Point mutants of a nanobody designed against chloroplast IF-1

The target was the chloroplastic translation initiation factor IF-1 from Cupressales.

Target sequence: MSTKKNFVTVEGVVTIAYPNGMFLVHLDNDIDVLTVVSGKIRYRTIRVVPGDRVTVELPLYDLSKGRIIYRHPVKRNDDDDFISATDQY

Starting nanobody (VHH), numbered sequentially along the chain: QVQLQESGGGLVQPGGSLRLSCAASGFTLGDYTMSWVRQAPGEGREWVSSILAKTGNIYYADSVKGRFTIARDNVKNTLYLLMDSLKSDDTAVYYCARHDTRAGETSWGQGTQVTVSS

The predicted pose of the binder on its target:
């Protein structure tokens, strides 16, 4: 008996966004998985795009289907030294 | 043309051992995440064990951990489930599954019956 016996979670990066609302995610364990966003992400109007780091929930009896349950904050710009005054002005 | 054929089931006494085999054809076994899933009469399917594509990371359900061992033989293209210390609760039809995680699809074998008599 496990508190998570039906699911496992793995982090990854979104690689493809499909028109039907599905996303291909490259997981940190080097596996590509087709996913949908969870209702919570959709309800909170969180947009998921290629390049986003996400947490994927996988059902243990069907590891071929995943669900994005969290989009990690991304602190990225084109350059890390972007302290450009142009952005503020 | 993807086929999975389970074998090795049977009747065994509590405390006994069995080795299940899943012969795969139509694909290379090591390229896919593979699972064993079981179903007892009148119950839903219960995940038993998985081995992931590429990395080969292995996972077990708590109910079988320490008693069951998943293994794959890429030369014979065969997945195994070695079951030790069998209990009556292990009685079920055992299915081999191939997960095509890019396509979001799972292929199943026809199952092999394991019966642990009390």
């Amino acid at each position: 008996m496990s508190t998570k016996k039906n699911f496992v979670t793995v982090e990854g990066v979104v690689t493809i966004a499909y028109p039907n609302g599905m996303f291909l995610v490259h997981l940190d364990n080097d596996i590509d998985v087709l996913t949908v966003v969870s209702g919570k992400i959709r309800y909170r109007t969180i947009r998921v795009v290629p390049g986003d780091r996400v947490t994927v929930e996988l059902p243990l009896y069907d590891l071929s289907k995943g669900r994005i349950i969290y989009r990690h904050p991304v602190k990225r710009n084109d350059d890390d030294d972007f302290i450009s005054a142009t952005d503020q002005y | 043309q993807v086929q999975l054929q389970e074998s090795g089931g049977g009747l065994v006494q509590p405390g006994g051992s069995l080795r299940l085999s899943c012969a795969a054809s139509g694909f290379t076994l090591g390229d896919y995440t593979m699972s064993w899933v079981r179903q007892a009469p009148g119950e839903g399917r219960e995940w038993v064990s998985s081995i992931l594509a590429k990395t080969g990371n292995i996972y077990y359900a708590d109910s079988v951990k320490g008693r069951f061992t998943i293994a794959r033989d890429n030369v014979k293209n065969t997945l195994y489930l070695l079951m030790d210390s069998l209990k009556s609760d292990d009685t079920a039809v055992y299915y081999c599954a191939r997960h095509d995680t890019r396509a979001g699809e799972t292929s199943w074998g026809q199952g092999t019956q394991v019966t642990v008599s009390s």

All structures and binding outcomes below are predictions, with no experimental measurements behind them.

(1) The CDR3 mutation T101S made predicted binding stronger than in the starting design. Threonine had hydrogen-bonded to the backbone of target D32, rested against target V33 and formed a main-chain hydrogen bond with target L34. Serine preserved all of this and added contact with target S64. Removing the methyl group while keeping the hydroxyl may have let the loop sit more comfortably along the target strand. This mutant became the running best.

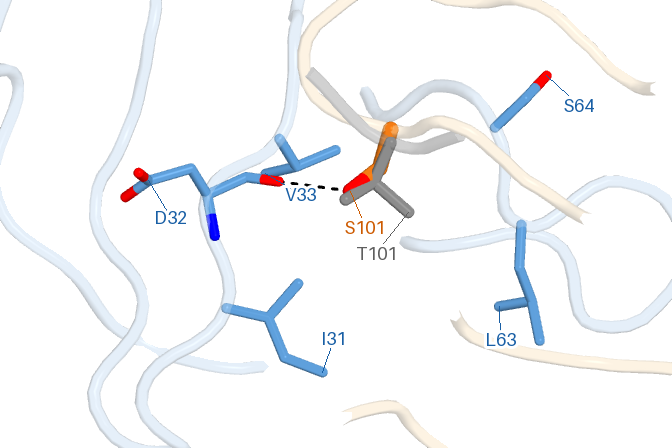
T101S is shown with target I31, D32, V33, L63 and S64, with the old side chain in gray, the new one in orange and target residues in blue. These views use one predicted model apiece and draw its polar contacts as dashes; the text follows the consensus of the predictions, so the two can differ.

(2) With R102S, at the next CDR3 position, predicted binding was much weaker than for the running best. Arginine had lain against target L24 and D32 and formed a salt bridge with the latter. Serine has neither the reach nor the charge for that role, which probably contributed to the loss, although the mutant could not be placed reliably on the target.

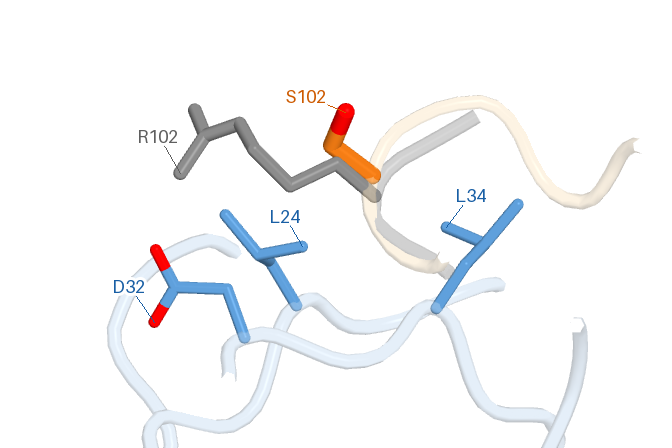
R102S is laid onto the earlier design's pose beside target L24, D32 and L34.

(3) Y32F, in CDR1, left predicted binding essentially unchanged. Neither tyrosine nor phenylalanine made a persistent contact with the target, so the hydroxyl that distinguishes them appeared to matter little to the interface. The mutation was not carried forward.

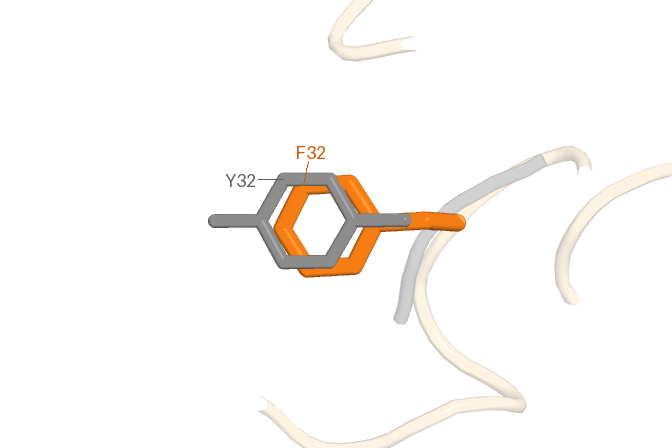
Y32F is shown with no target residue close enough to be drawn.

(4) The modelled interaction got weaker with Y59N in CDR2. The tyrosine had rested against target V8 and L60, nonpolar side chains well suited to the face of an aromatic ring. The shorter, more polar asparagine would be expected to cover them poorly, but the mutant's binding geometry was too uncertain to confirm this. Y59 was retained.

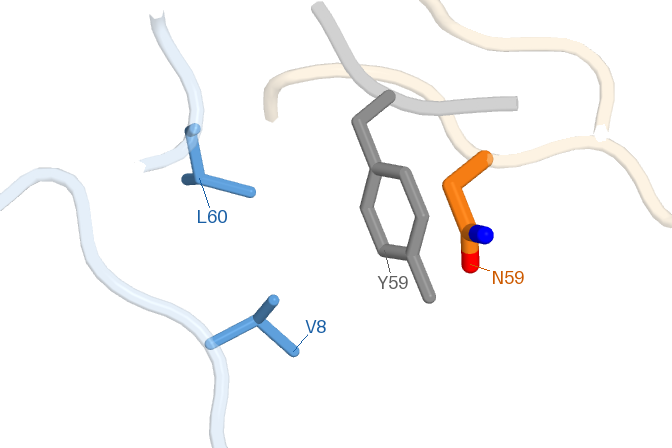
Y59N is shown with target V8 and L60.

(5) Placing tyrosine in CDR3 through R102Y made predicted binding much weaker. No dependable arrangement of the complex emerged, so the new contacts could not be assigned. A ring could in principle replace some of arginine's contact with target L24, but a neutral residue cannot form the salt bridge to target D32, and that was a likely cost.

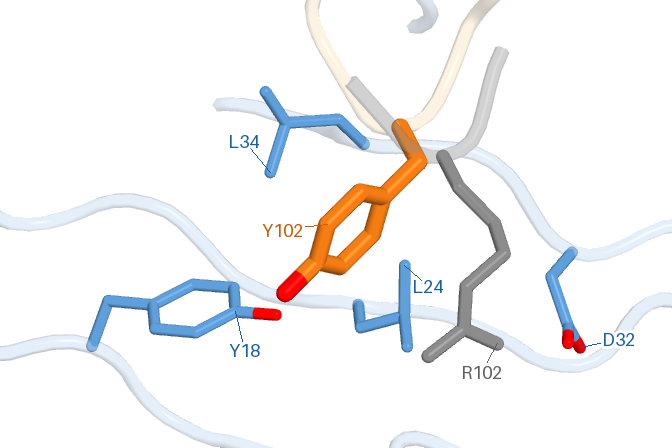
R102Y is superimposed on the earlier design's pose near target Y18, L24, D32 and L34.

(6) G104Q, also in CDR3, weakened the modelled interaction. Glycine had only grazed target L34 and S64, whereas glutamine lay against L34 and hydrogen-bonded to its backbone. These added contacts did not explain the result. One possibility is that the loop needed the backbone freedom of glycine, which can adopt conformations that are strained for other residues.

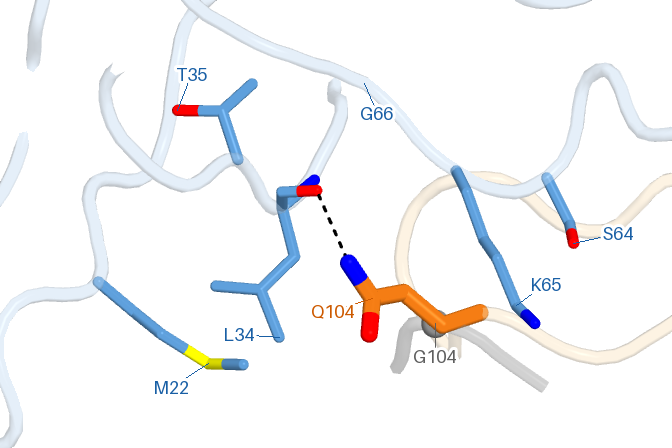
G104Q is shown among target M22, L34, T35, S64, K65 and G66.

(7) Predicted binding became much weaker when S101F was introduced into CDR3. Serine had fitted against target V33 and S64 while hydrogen-bonding to the backbone at target D32 and L34. The mutant's position on the target was unresolved. Phenylalanine lacks a hydroxyl, and its ring was probably too bulky for a site where the two main chains came so close. S101 stayed in the running best.

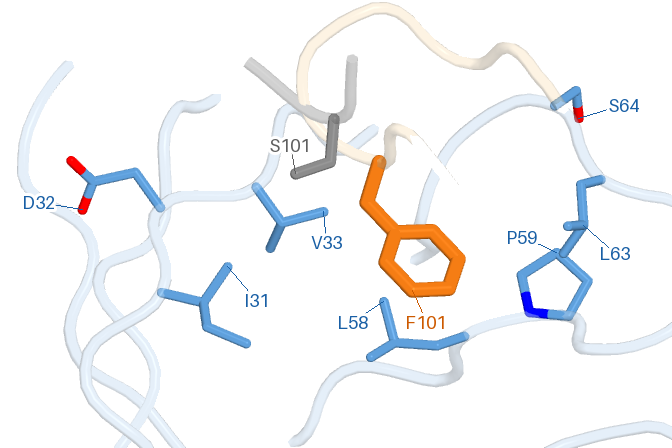
S101F is shown with target I31, D32, V33, L58, P59, L63 and S64.

(8) The CDR2 mutation L52I gave weaker predicted binding. Leucine had leaned on target I31; isoleucine lost that contact and only brushed target N29 and L63. The two side chains are equal in size and both nonpolar, so shape was the likely cause. Isoleucine branches closer to the backbone and presents less bulk at its tip.

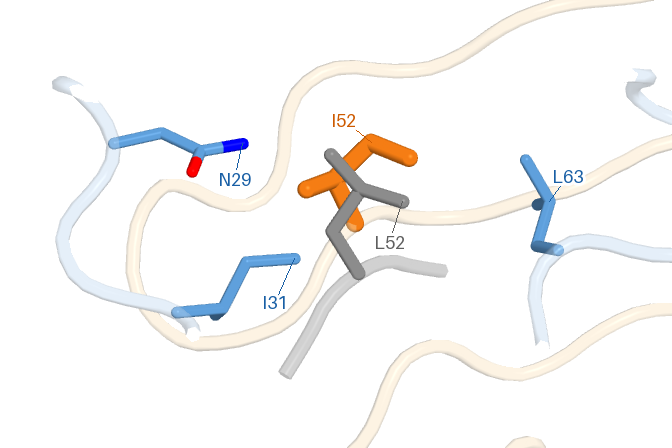
L52I is shown beside target N29, I31 and L63.

(9) With T33L in CDR1, the modelled interaction got weaker. Leucine kept threonine's contact with target L63 and also reached target I31. Elsewhere, however, binder T55 lost contact with target N29, and binder S101 with target S64. The larger side chain may have shifted the neighboring loops against the target, at a cost greater than the local gain.

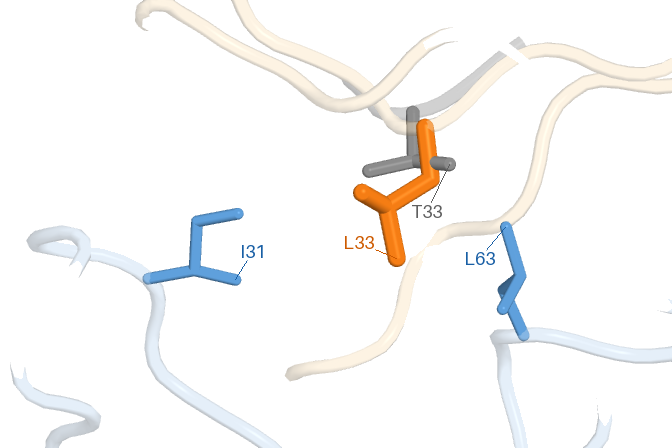
T33L is shown with target I31 and L63.

(10) T106K, in CDR3, left predicted binding much weaker. In the running best, threonine had hydrogen-bonded to target S64. The lysine mutant had no trustworthy placement, but a long, flexible, charged side chain would plausibly fail to reproduce that short-range bond. The nearby acidic target residue D62 was apparently not enough to make a positive charge useful here.

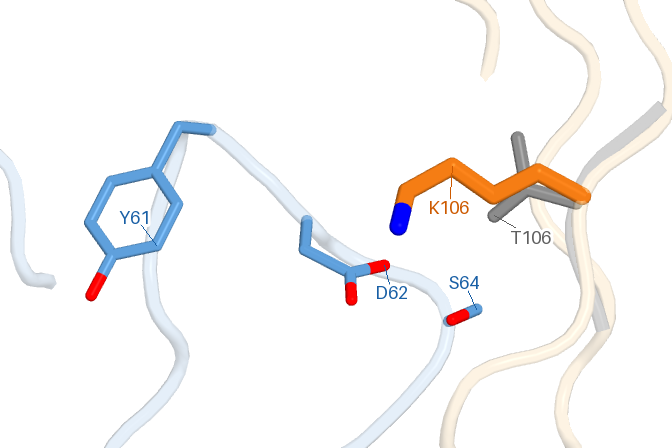
T106K is laid onto the earlier design's pose next to target Y61, D62 and S64.

(11) The charge-preserving CDR3 mutation R102K made predicted binding weaker. Lysine still lay against target L24 and D32, but the salt bridge with D32 was gone. Positive charge alone therefore seemed insufficient. Arginine reaches farther, and its flat guanidinium group can meet a carboxylate in a geometry unavailable to lysine's amine.

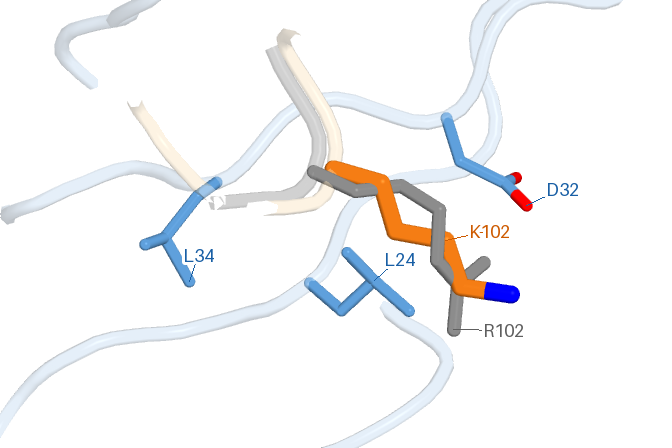
R102K is shown with target L24, D32 and L34.

(12) At the same position, R102L made the modelled interaction much weaker. Leucine offered a nonpolar surface that might have suited target L24, but nothing to pair with the charge of target D32. Its contacts could not be established with confidence. The outcome suggested that hydrophobic contact could not substitute for arginine's salt bridge.

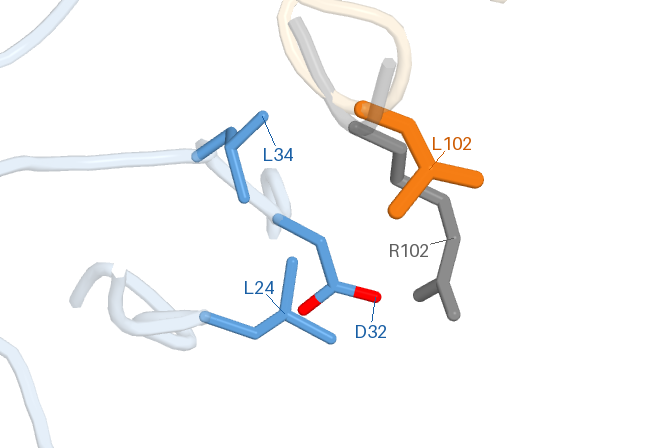
R102L is shown near target L24, D32 and L34.

(13) With L52F in CDR2, predicted binding was much stronger. Where leucine had contacted only target I31, phenylalanine spanned target I31, L58 and L63. A salt bridge also appeared between binder K54 and target D30. The broad ring probably filled this hydrophobic patch more completely and may have settled the rest of CDR2 against the target. The mutant, carrying T101S and L52F, became the running best.

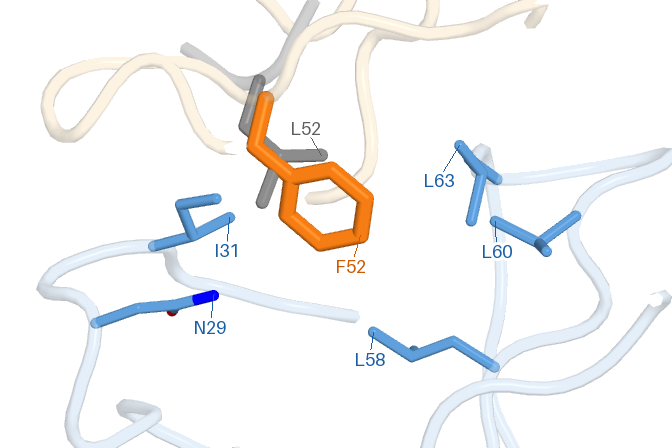
L52F is shown among target N29, I31, L58, L60 and L63.

(14) R102S, now made in the CDR3 of the F52-containing design, gave much weaker predicted binding than that running best. Serine kept the main-chain hydrogen bond that arginine made with target D32 in this background, and it remained in contact with that residue. It lost the salt bridge and the contact with target L24. Because the backbone pairing survived, the result pointed to the arginine side chain as the important part.

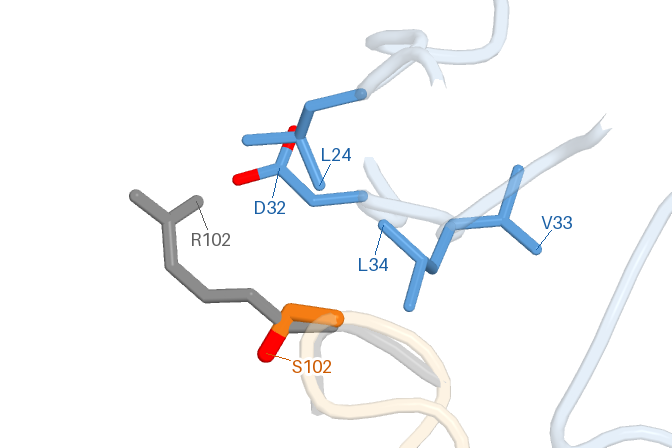
R102S is shown with target L24, D32, V33 and L34.

(15) The modelled interaction got much weaker with G104S in CDR3. Glycine's glancing contacts with target L34 and S64 gave way to a hydrogen bond from serine to the backbone of S64. As with glutamine, the contacts did not account for the loss. That even a small side chain fared badly supported the idea that the loop's shape depended on glycine.

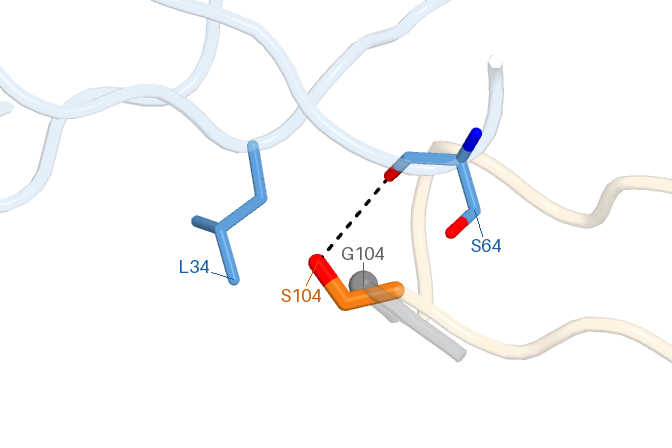
G104S is shown beside target L34 and S64.

(16) S50G, in CDR2, weakened predicted binding. Serine had made only marginal contact with target L60 and L63, and glycine made none that persisted. Meanwhile binder F52 gained contact with target V8 but lost target L58. The serine may have helped to position that ring, either through its side chain or by keeping the local backbone less flexible.

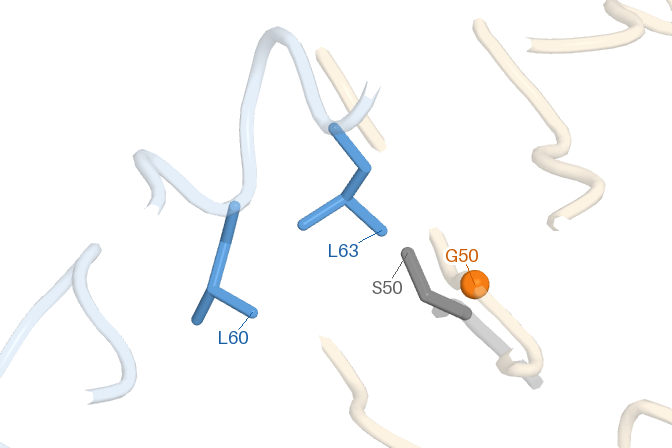
S50G is shown with target L60 and L63.

(17) When the CDR3 mutation R102Y was repeated in the F52 background, predicted binding was weaker. Tyrosine lay against target L24 and D32, as arginine had, but both the salt bridge and the main-chain hydrogen bond with D32 were absent. The penalty was smaller than for serine in the same background, perhaps because the ring still covered L24. R102 was retained.

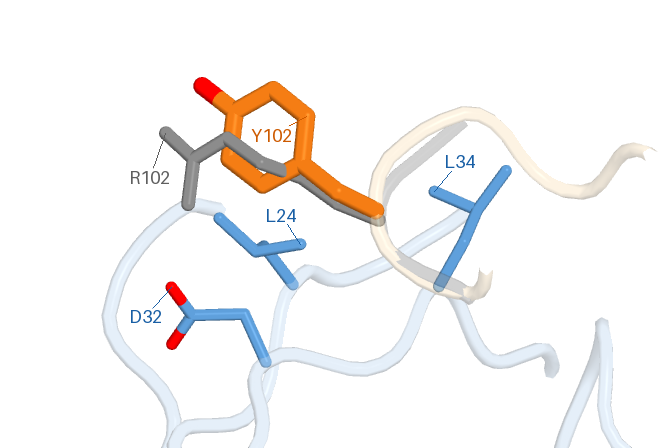
R102Y is shown alongside target L24, D32 and L34.

(18) With T33S in CDR1, the modelled interaction got stronger. Serine touched target L63 just as threonine had, and the differences lay elsewhere. Binder S50 gained a hydrogen bond to the backbone of target L60, binder F52 gained contact with target V8, and binder H99 with target D62. Binder R102 lost its main-chain hydrogen bond to target D32 but kept the salt bridge. Trimming a methyl group may have allowed the surrounding surfaces to fit more closely, consistent with the opposite effect of the larger leucine. The mutation was carried forward.

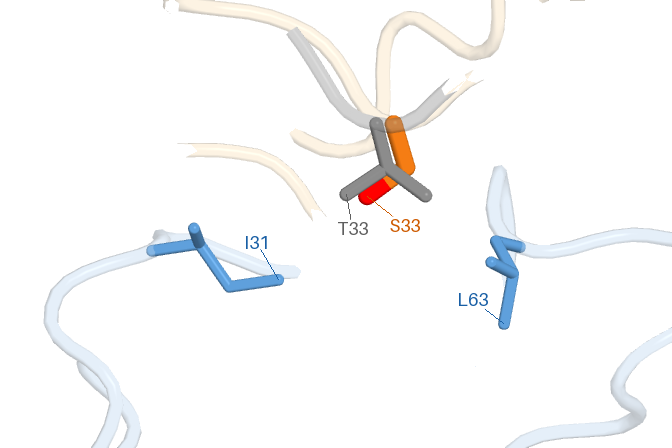
T33S is shown with target I31 and L63.

The best design overall combined T33S, L52F and T101S. Its predicted binding was much stronger than that of the starting nanobody, and its interface was modelled with confidence.

Final sequence: QVQLQESGGGLVQPGGSLRLSCAASGFTLGDYSMSWVRQAPGEGREWVSSIFAKTGNIYYADSVKGRFTIARDNVKNTLYLLMDSLKSDDTAVYYCARHDSRAGETSWGQGTQVTVSS

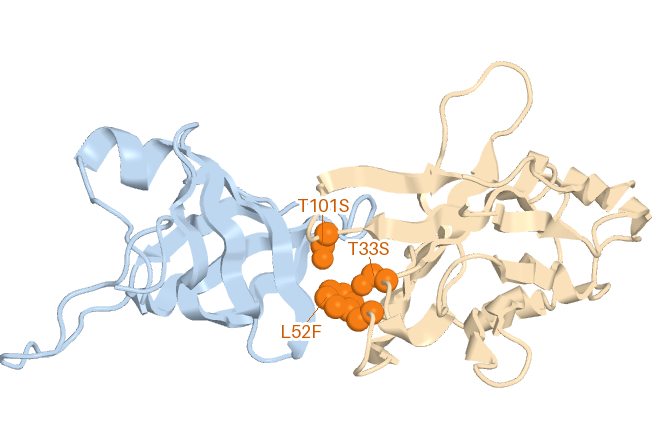
The whole final complex is shown with the target in pale blue, the binder in pale orange and the side chains changed by T33S, L52F and T101S as orange spheres.

Taken together, the predictions favored a binder that covered the target's hydrophobic surface with aromatic side chains. Phenylalanine at binder position 52 reached target V8, I31, L58 and L63 and outperformed both leucine and isoleucine. Tyrosine at position 59, against target V8 and L60, was preferred to asparagine. Around these rings, serine was favored at position 33, beside target L63, and at position 50, where it bonded to the backbone of target L60. The binder framework also took part, with W47 against target N6, L60 and Y61 and binder D62 in a salt bridge with target K5. Those positions were never mutated, nor were the contacting binder residues A53, T55 and H99, so their preferences remained untested.

Along the target strand from D32 to L34 and the neighboring loop, the predictions favored a closely fitted, polar CDR3. This meant serine at binder position 101 to bond with the strand's backbone, arginine at 102 to cover target L24 and pair with target D32, glycine at 104, and threonine at 106 to hydrogen-bond with target D62 and S64. They disfavored every tested replacement of R102, including lysine, as well as bulky residues at 33 and 101, glycine at 50 and lysine at 106. Both side chains tried at 104 were also disfavored, even though each added a hydrogen bond to the target.